# Designing a minibinder for the sulfur carrier protein ThiS

The target is bacterial ThiS: MMTANNGETTGHYPTTTVNGEPYDPSGNETILDLVSARIGKTLRADGRTVDGSPLGIAVAINGAVIRRAQWAATPVRGVIDVVTAVQGG

The starting binder is: SPALFEGASPAQTDRYAETLLEAIRMGDPLEKFLIAEALRHYDELYRRGLGSRRILERLRRAYAAA

Co-folded model of the target and the binder:
Amino acid sequence: MMTANNGETTGHYPTTTVNGEPYDPSGNETILDLVSARIGKTLRADGRTVDGSPLGIAVAINGAVIRRAQWAATPVRGVIDVVTAVQGG
Amino acid sequence: SPALFEGASPAQTDRYAETLLEAIRMGDPLEKFLIAEALRHYDELYRRGLGSRRILERLRRAYAAA
Repeated sequence: MMTANNGETTGHYPTTTVNGEPYDPSGNETILDLVSARIGKTLRADGRTVDGSPLGIAVAINGAVIRRAQWAATPVRGVIDVVTAVQGG
Repeated sequence: SPALFEGASPAQTDRYAETLLEAIRMGDPLEKFLIAEALRHYDELYRRGLGSRRILERLRRAYAAA
């Protein structure tokens, strides 16, 4: 009903998805943040685990693999595939 | 979260397999269990006449090398 239209609905980007499901990223969320939250672990800025253990995760956006070192600089946007060996409980 | 490949469509399975193979090519070490799961699901996809023989062969090589 209100007229506050000048930018409120103009932020139409293609829907961000993660493994086929709609995802609403927080403001400055990066791929590093997304992966960290999904596995419940803090990650170093280079995408490695703090304790040095292997991390069986690959990430692609729109079909292009994002190197682990680039996760912290990559915004959560697009068709995202998070391919992981870790099984949920 | 649930296992990636369970419930994946044929197109998703194909895309995930390509993602794993490209990550391996780029030097990311992936756990053998993940490669095994991808191979199992892709082999099933291929037996149904879908997917790519080249991707299947690459997955087999990656699994053997892991």

All structures and binding effects described here are predicted by computation, not measured.

1. The starting binder is our first working design. Its Gln12, in helix 1, only grazes target Asn19. Would methionine in place of Gln12 strengthen the binder's grip? Prediction: No, it weakens the grip. The mutant has no reliable bound position. Methionine cannot reproduce glutamine's hydrogen bonding, which may matter beside this polar target loop, but so light a contact explains little.

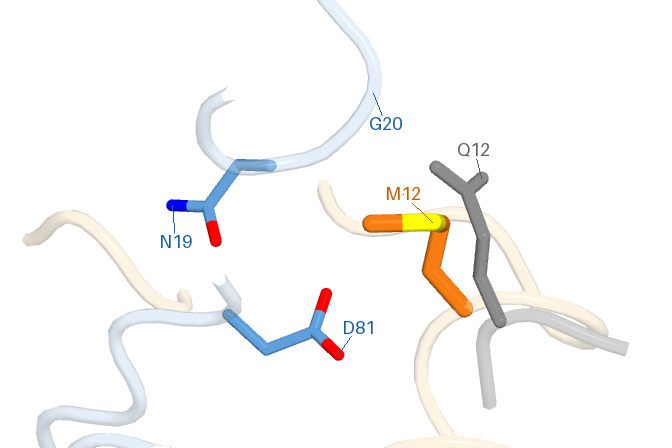
Methionine in place of binder Gln12 near target Asn19, Gly20 and Asp81, with the old side chain gray, the new one orange and target residues blue. The close-ups each come from a single predicted structure, whose polar contacts are dashed; the discussion ignores those that don't recur across predictions.

2. Binder Leu4, in the opening loop, rests against target Val83. Could aspartate in place of Leu4 weaken the interaction? Prediction: Unlikely; it should stay similar. Aspartate lies against target Thr84 instead, while binder Glu31 and Glu37 gain contacts with target Pro54 and Ala85, respectively. These gains may offset the lost hydrophobic contact. The working design keeps leucine.

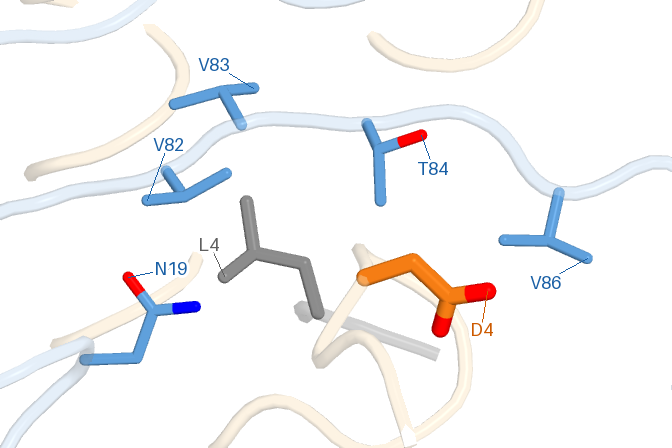
Aspartate in place of binder Leu4, near target Val83 and Thr84.

3. Tyr16, in the binder's first helix, lies across Asp81 and Val83 on a target strand. Does the mutant with threonine in place of Tyr16 bind more tightly than the working design? Prediction: No; binding is weaker. No trustworthy complex emerges. Threonine is probably too short to cover the surface that the aromatic ring spans, and tyrosine stays.

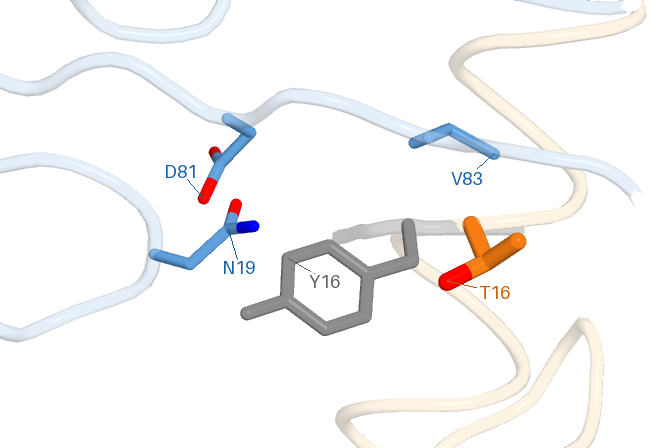
Threonine in place of binder Tyr16, near target Asn19, Asp81 and Val83.

4. Leu30, in the loop between the binder's helices, presses on target Gly56. Would alanine in place of Leu30 strengthen the grip? Prediction: Yes, it strengthens binding greatly. Alanine only brushes Gly56. Since glycine has no side chain, leucine may have been crowding the target's backbone, and trimming it may let the surrounding interface settle. Ala30 enters the working design.

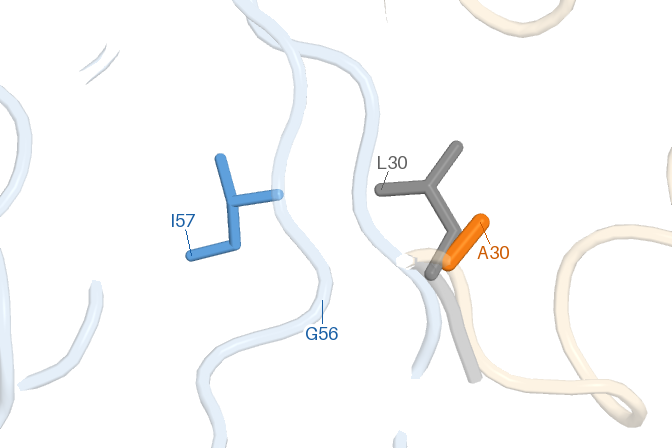
Alanine in place of binder Leu30, beside target Gly56 and Ile57.

5. Binder Leu20, in helix 1, skims target Ala58 and Val83. In helix 2, Phe33 meets target Ala85, and Leu34 meets target Thr84 and Ala85. Could histidine in place of Leu20, tyrosine in place of Phe33 and phenylalanine in place of Leu34 weaken the interaction? Prediction: Yes, it likely becomes much weaker. The mutant cannot be placed reliably. Added polarity and bulk may suit this largely nonpolar patch poorly, though this mutant alone cannot separate the effects.

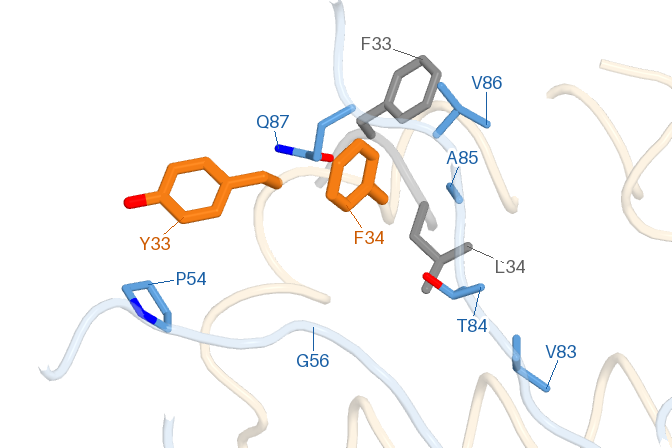
Phenylalanine in place of binder Leu34 and tyrosine in place of Phe33, overlaid on the earlier design's pose near target Gly56, Thr84 and Ala85.

6. Binder Glu22, in helix 1, leans on target Val65, while Phe33 and Leu34 both cover target Ala85. With phenylalanine in place of Glu22, leucine in place of Phe33 and glutamine in place of Leu34, does the binder hold more tightly? Prediction: No; binding is far weaker. The bound arrangement is uncertain. Losing a ring and putting a polar amide into a hydrophobic contact are plausible costs, but any of the three substitutions could be responsible.

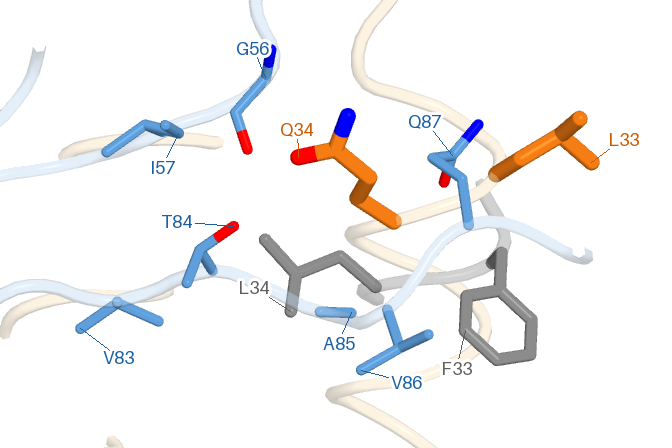
Glutamine in place of binder Leu34 and leucine in place of Phe33, overlaid on the earlier design's pose near target Val83, Thr84 and Ala85.

7. In the working design, Leu4 and Tyr16 both touch target Asn19 and Val83, and Tyr16 also reaches target Asp81. Ala23, in helix 1, sits against target Ala58. Would tyrosine in place of Leu4, isoleucine in place of Tyr16 and leucine in place of Ala23 strengthen the grip? Prediction: No, it weakens the grip sharply. There is no dependable structure to inspect. Larger residues at positions 4 and 23 might crowd the target, while removing the ring at 16 might leave a gap.

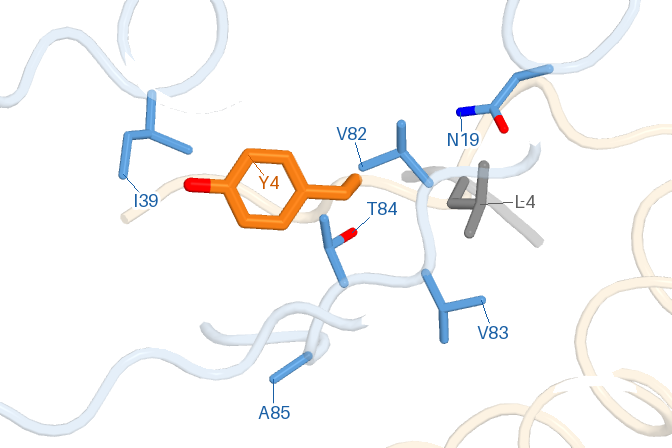
Tyrosine in place of binder Leu4, near target Asn19, Val83 and Thr84.

8. In binder helix 1, Thr19 nestles against target Ala58, Ala60 and Val83. Binder Met26 touches target Val65 and Arg67, its backbone hydrogen bonding to the arginine. Pro29, in the binder's connecting loop, grazes target Leu55, Gly56 and Arg68. Could tryptophan in place of Thr19, lysine in place of Met26 and tyrosine in place of Pro29 weaken the interaction? Prediction: Yes, it likely weakens it severely. No convincing fit appears. Tryptophan may be too large, lysine may repel Arg67, or the loop may need proline's rigidity.

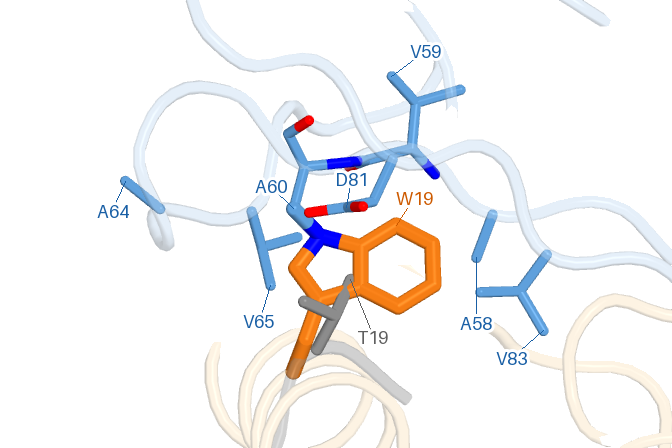
Tryptophan in place of binder Thr19, near target Ala58, Ala60 and Val83.

9. Binder Leu34 rests on target Thr84 and Ala85. Does the mutant with only phenylalanine in place of Leu34 bind more tightly than the working design? Prediction: No; binding is much weaker. The ring keeps both contacts and also reaches target Gly56, Ile57 and Val83, while binder Leu4 loses its hold on Val83. The larger side chain may wedge the partners out of alignment, so touching more residues need not mean fitting better.

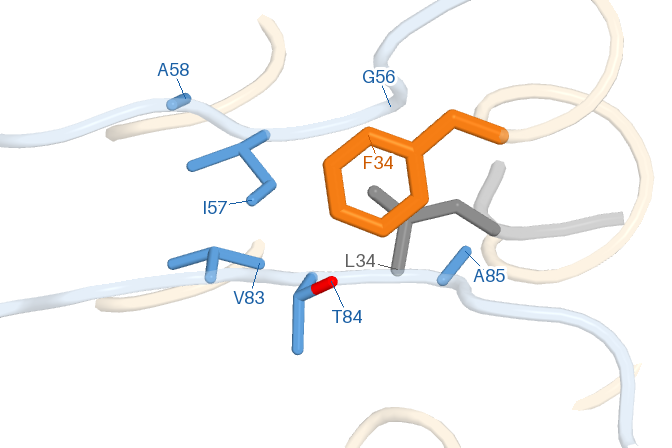
Phenylalanine in place of binder Leu34, among target Gly56, Ile57, Val83, Thr84 and Ala85.

10. Binder Gln12 lightly touches target Asn19 and Gly20. In the connecting loop, Asp28 skims target Arg67 and Arg68, and Pro29 skims target Leu55, Gly56 and Arg68. Would arginine in place of Gln12, lysine in place of Asp28 and valine in place of Pro29 strengthen the grip? Prediction: No, it weakens the grip greatly. The mutant's position on the target is unresolved. Repulsion between lysine and the two target arginines is a reasonable suspect, although the other substitutions may contribute.

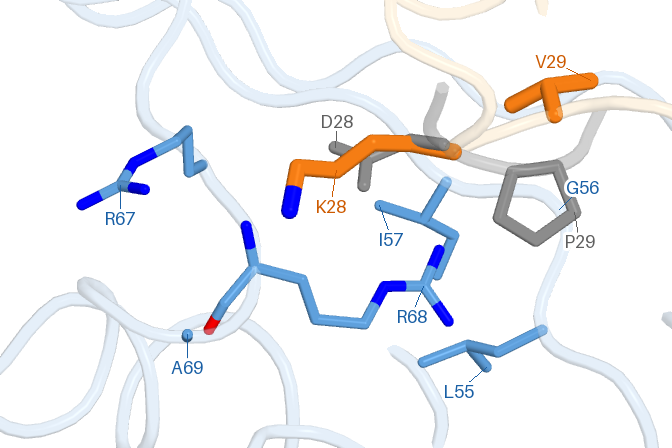
Lysine in place of binder Asp28 and valine in place of Pro29, near target Leu55, Gly56, Arg67 and Arg68.

11. The ring of binder Phe33 lies on target Ala85. Could glutamate in place of Phe33 weaken the interaction? Prediction: Yes, it likely weakens it a great deal. Glutamate makes no lasting contact with the target, and binder Phe5 comes away from target Val83. A charged side chain probably prefers water to alanine's methyl group, leaving that patch uncovered.

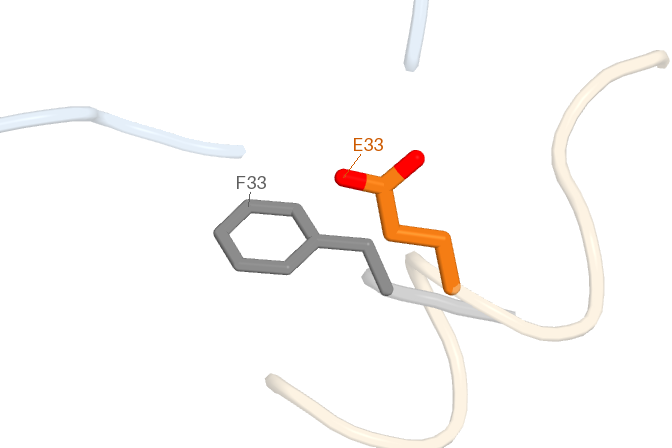
Glutamate in place of binder Phe33, with the old binder overlaid on the new pose and no target residue close enough to draw.

12. The working design still has Leu34 against target Thr84 and Ala85. Does the mutant with tryptophan in place of Leu34 bind more tightly? Prediction: No; binding is far weaker. It finds no well-defined seat on the target. Together with the phenylalanine result, this suggests that the space accommodates leucine but not a broad, rigid ring.

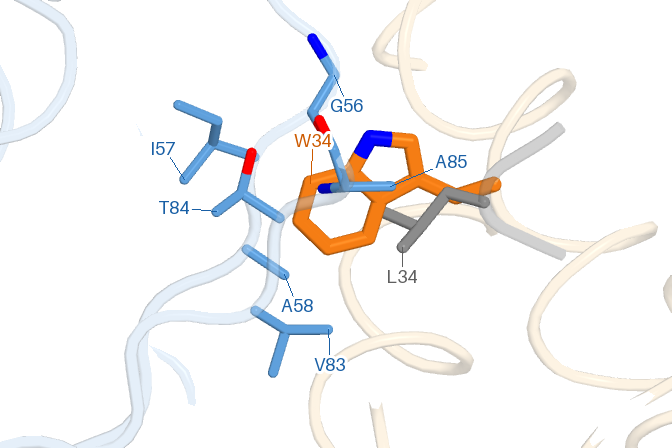
Tryptophan in place of binder Leu34, overlaid on the earlier design's pose near target Gly56, Ile57, Thr84 and Ala85.

13. Binder Tyr16 spans target Asn19, Asp81 and Val83. Would isoleucine in place of Tyr16, on its own, strengthen the grip? Prediction: No, it weakens the grip severely. The complex is too uncertain to assign contacts. Both polar threonine and nonpolar isoleucine fall short here, which suggests that tyrosine's reach and flat shape matter more than hydrophobicity alone.

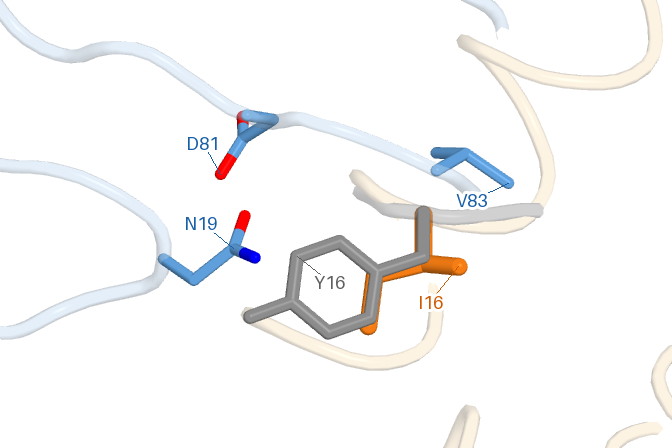
Isoleucine in place of binder Tyr16, near target Asn19, Asp81 and Val83.

14. Binder Asp28 only just reaches target Arg67 and Arg68. Could glutamate in place of Asp28 weaken the interaction? Prediction: Unlikely; it should strengthen it greatly. Glutamate lies along Arg67, forms a salt bridge with Arg68 and hydrogen bonds to the backbone of Arg68, although binder Phe5 loses contact with target Val83. One extra methylene group apparently brings the same negative charge within useful range. Glu28 joins Ala30 in the working design.

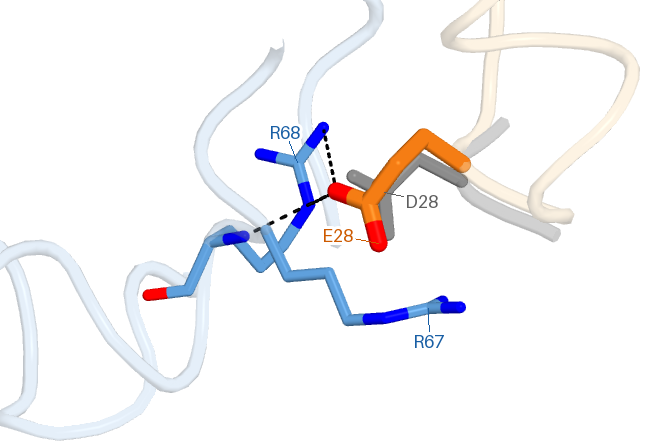
Glutamate in place of binder Asp28, beside target Arg67 and Arg68.

15. In the binder's opening loop, Ala3 has no persistent target contact and Leu4 rests on target Val83, which binder Leu20 also grazes. With serine in place of Ala3, alanine in place of Leu4 and valine in place of Leu20, does the binder hold more tightly? Prediction: Yes, it binds more tightly. Ser3 brushes target Thr84, Ala85 and Val86, and Val20 still grazes Val83. Ala4 keeps the Val83 contact and hydrogen bonds through its backbone to Thr84. Binder Phe5 regains Val83, Glu31 meets target Pro54, and Glu28 shifts its salt bridge from target Arg68 to Arg67. Binder Thr19 and Leu34 lose target Ala60 and Thr84, respectively. A smaller residue at position 4 may let the backbones pair, but the credit cannot be divided. All three substitutions are kept.

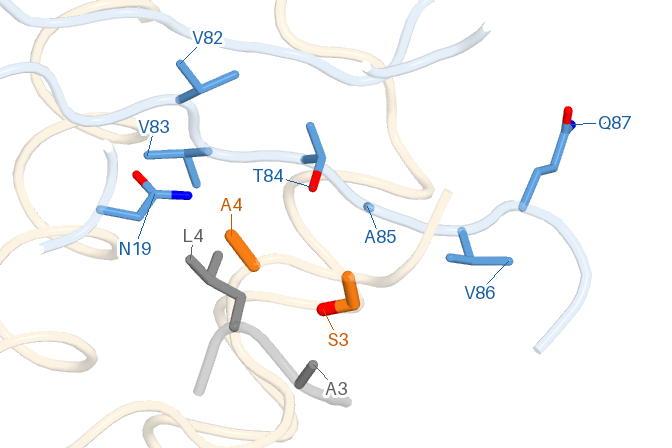
Alanine in place of binder Leu4 and serine in place of Ala3, near target Val83, Thr84, Ala85 and Val86.

16. Tyr46, in binder helix 2, makes no consistent contact with the target. Would glutamate in place of Tyr46 strengthen the grip? Prediction: No, it weakens the grip. Glutamate does not engage the target either. Binder Thr19 and Leu34 regain target Ala60 and Thr84, but Gln12 loses a hydrogen bond to the backbone of target Asn19, and Phe33 loses target Gln87. The effect seems indirect, perhaps through the binder's own fold. Tyrosine stays.

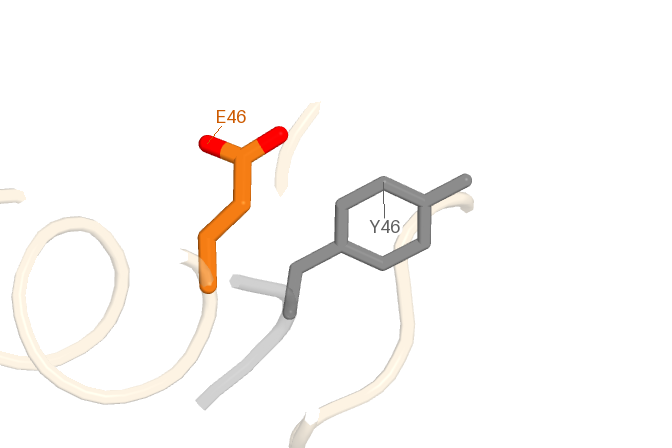
Glutamate in place of binder Tyr46, with no target residue close enough to draw.

The best design of the series carries Ser3, Ala4, Val20, Glu28 and Ala30. Its interface is confidently modelled, and it is predicted to bind far better than the starting binder.

Its sequence is: SPSAFEGASPAQTDRYAETVLEAIRMGEPAEKFLIAEALRHYDELYRRGLGSRRILERLRRAYAAA

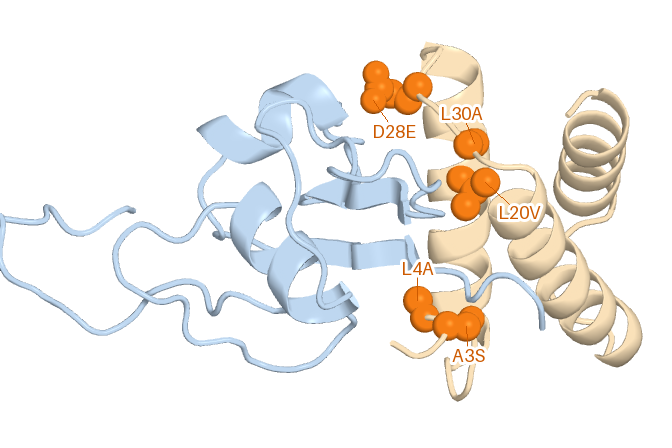
The whole final complex, with ThiS pale blue, the binder pale orange and side chains that differ from the start as orange spheres.

The predictions favor a binder that covers the largely nonpolar surface around target Ala58, Val83 and Ala85 with closely fitted side chains. The best supported are aromatic rings at binder positions 16 and 33 and leucine at 34. Binder Phe5, Thr19 and Met26 add packing, and Arg15 pairs with target Asp81, though none is varied alone.

At the edges, the predictions favor a small residue at binder position 30 beside target Gly56, and glutamate at 28, long enough to reach target Arg67 and Arg68. They prefer glutamine to methionine at 12, near target Asn19. Binder Ser3, Ala4 and Val20 are favored as a set, with the opening loop bonded to the backbone of target Thr84.

The substitutions predicted to cost binding also show what to avoid in the binder: large rings at 34, short branched side chains at 16, and glutamate at 33 or even at 46, outside the interface. Positive charge facing the target's arginines also looks unfavorable, although that evidence comes only from combined substitutions.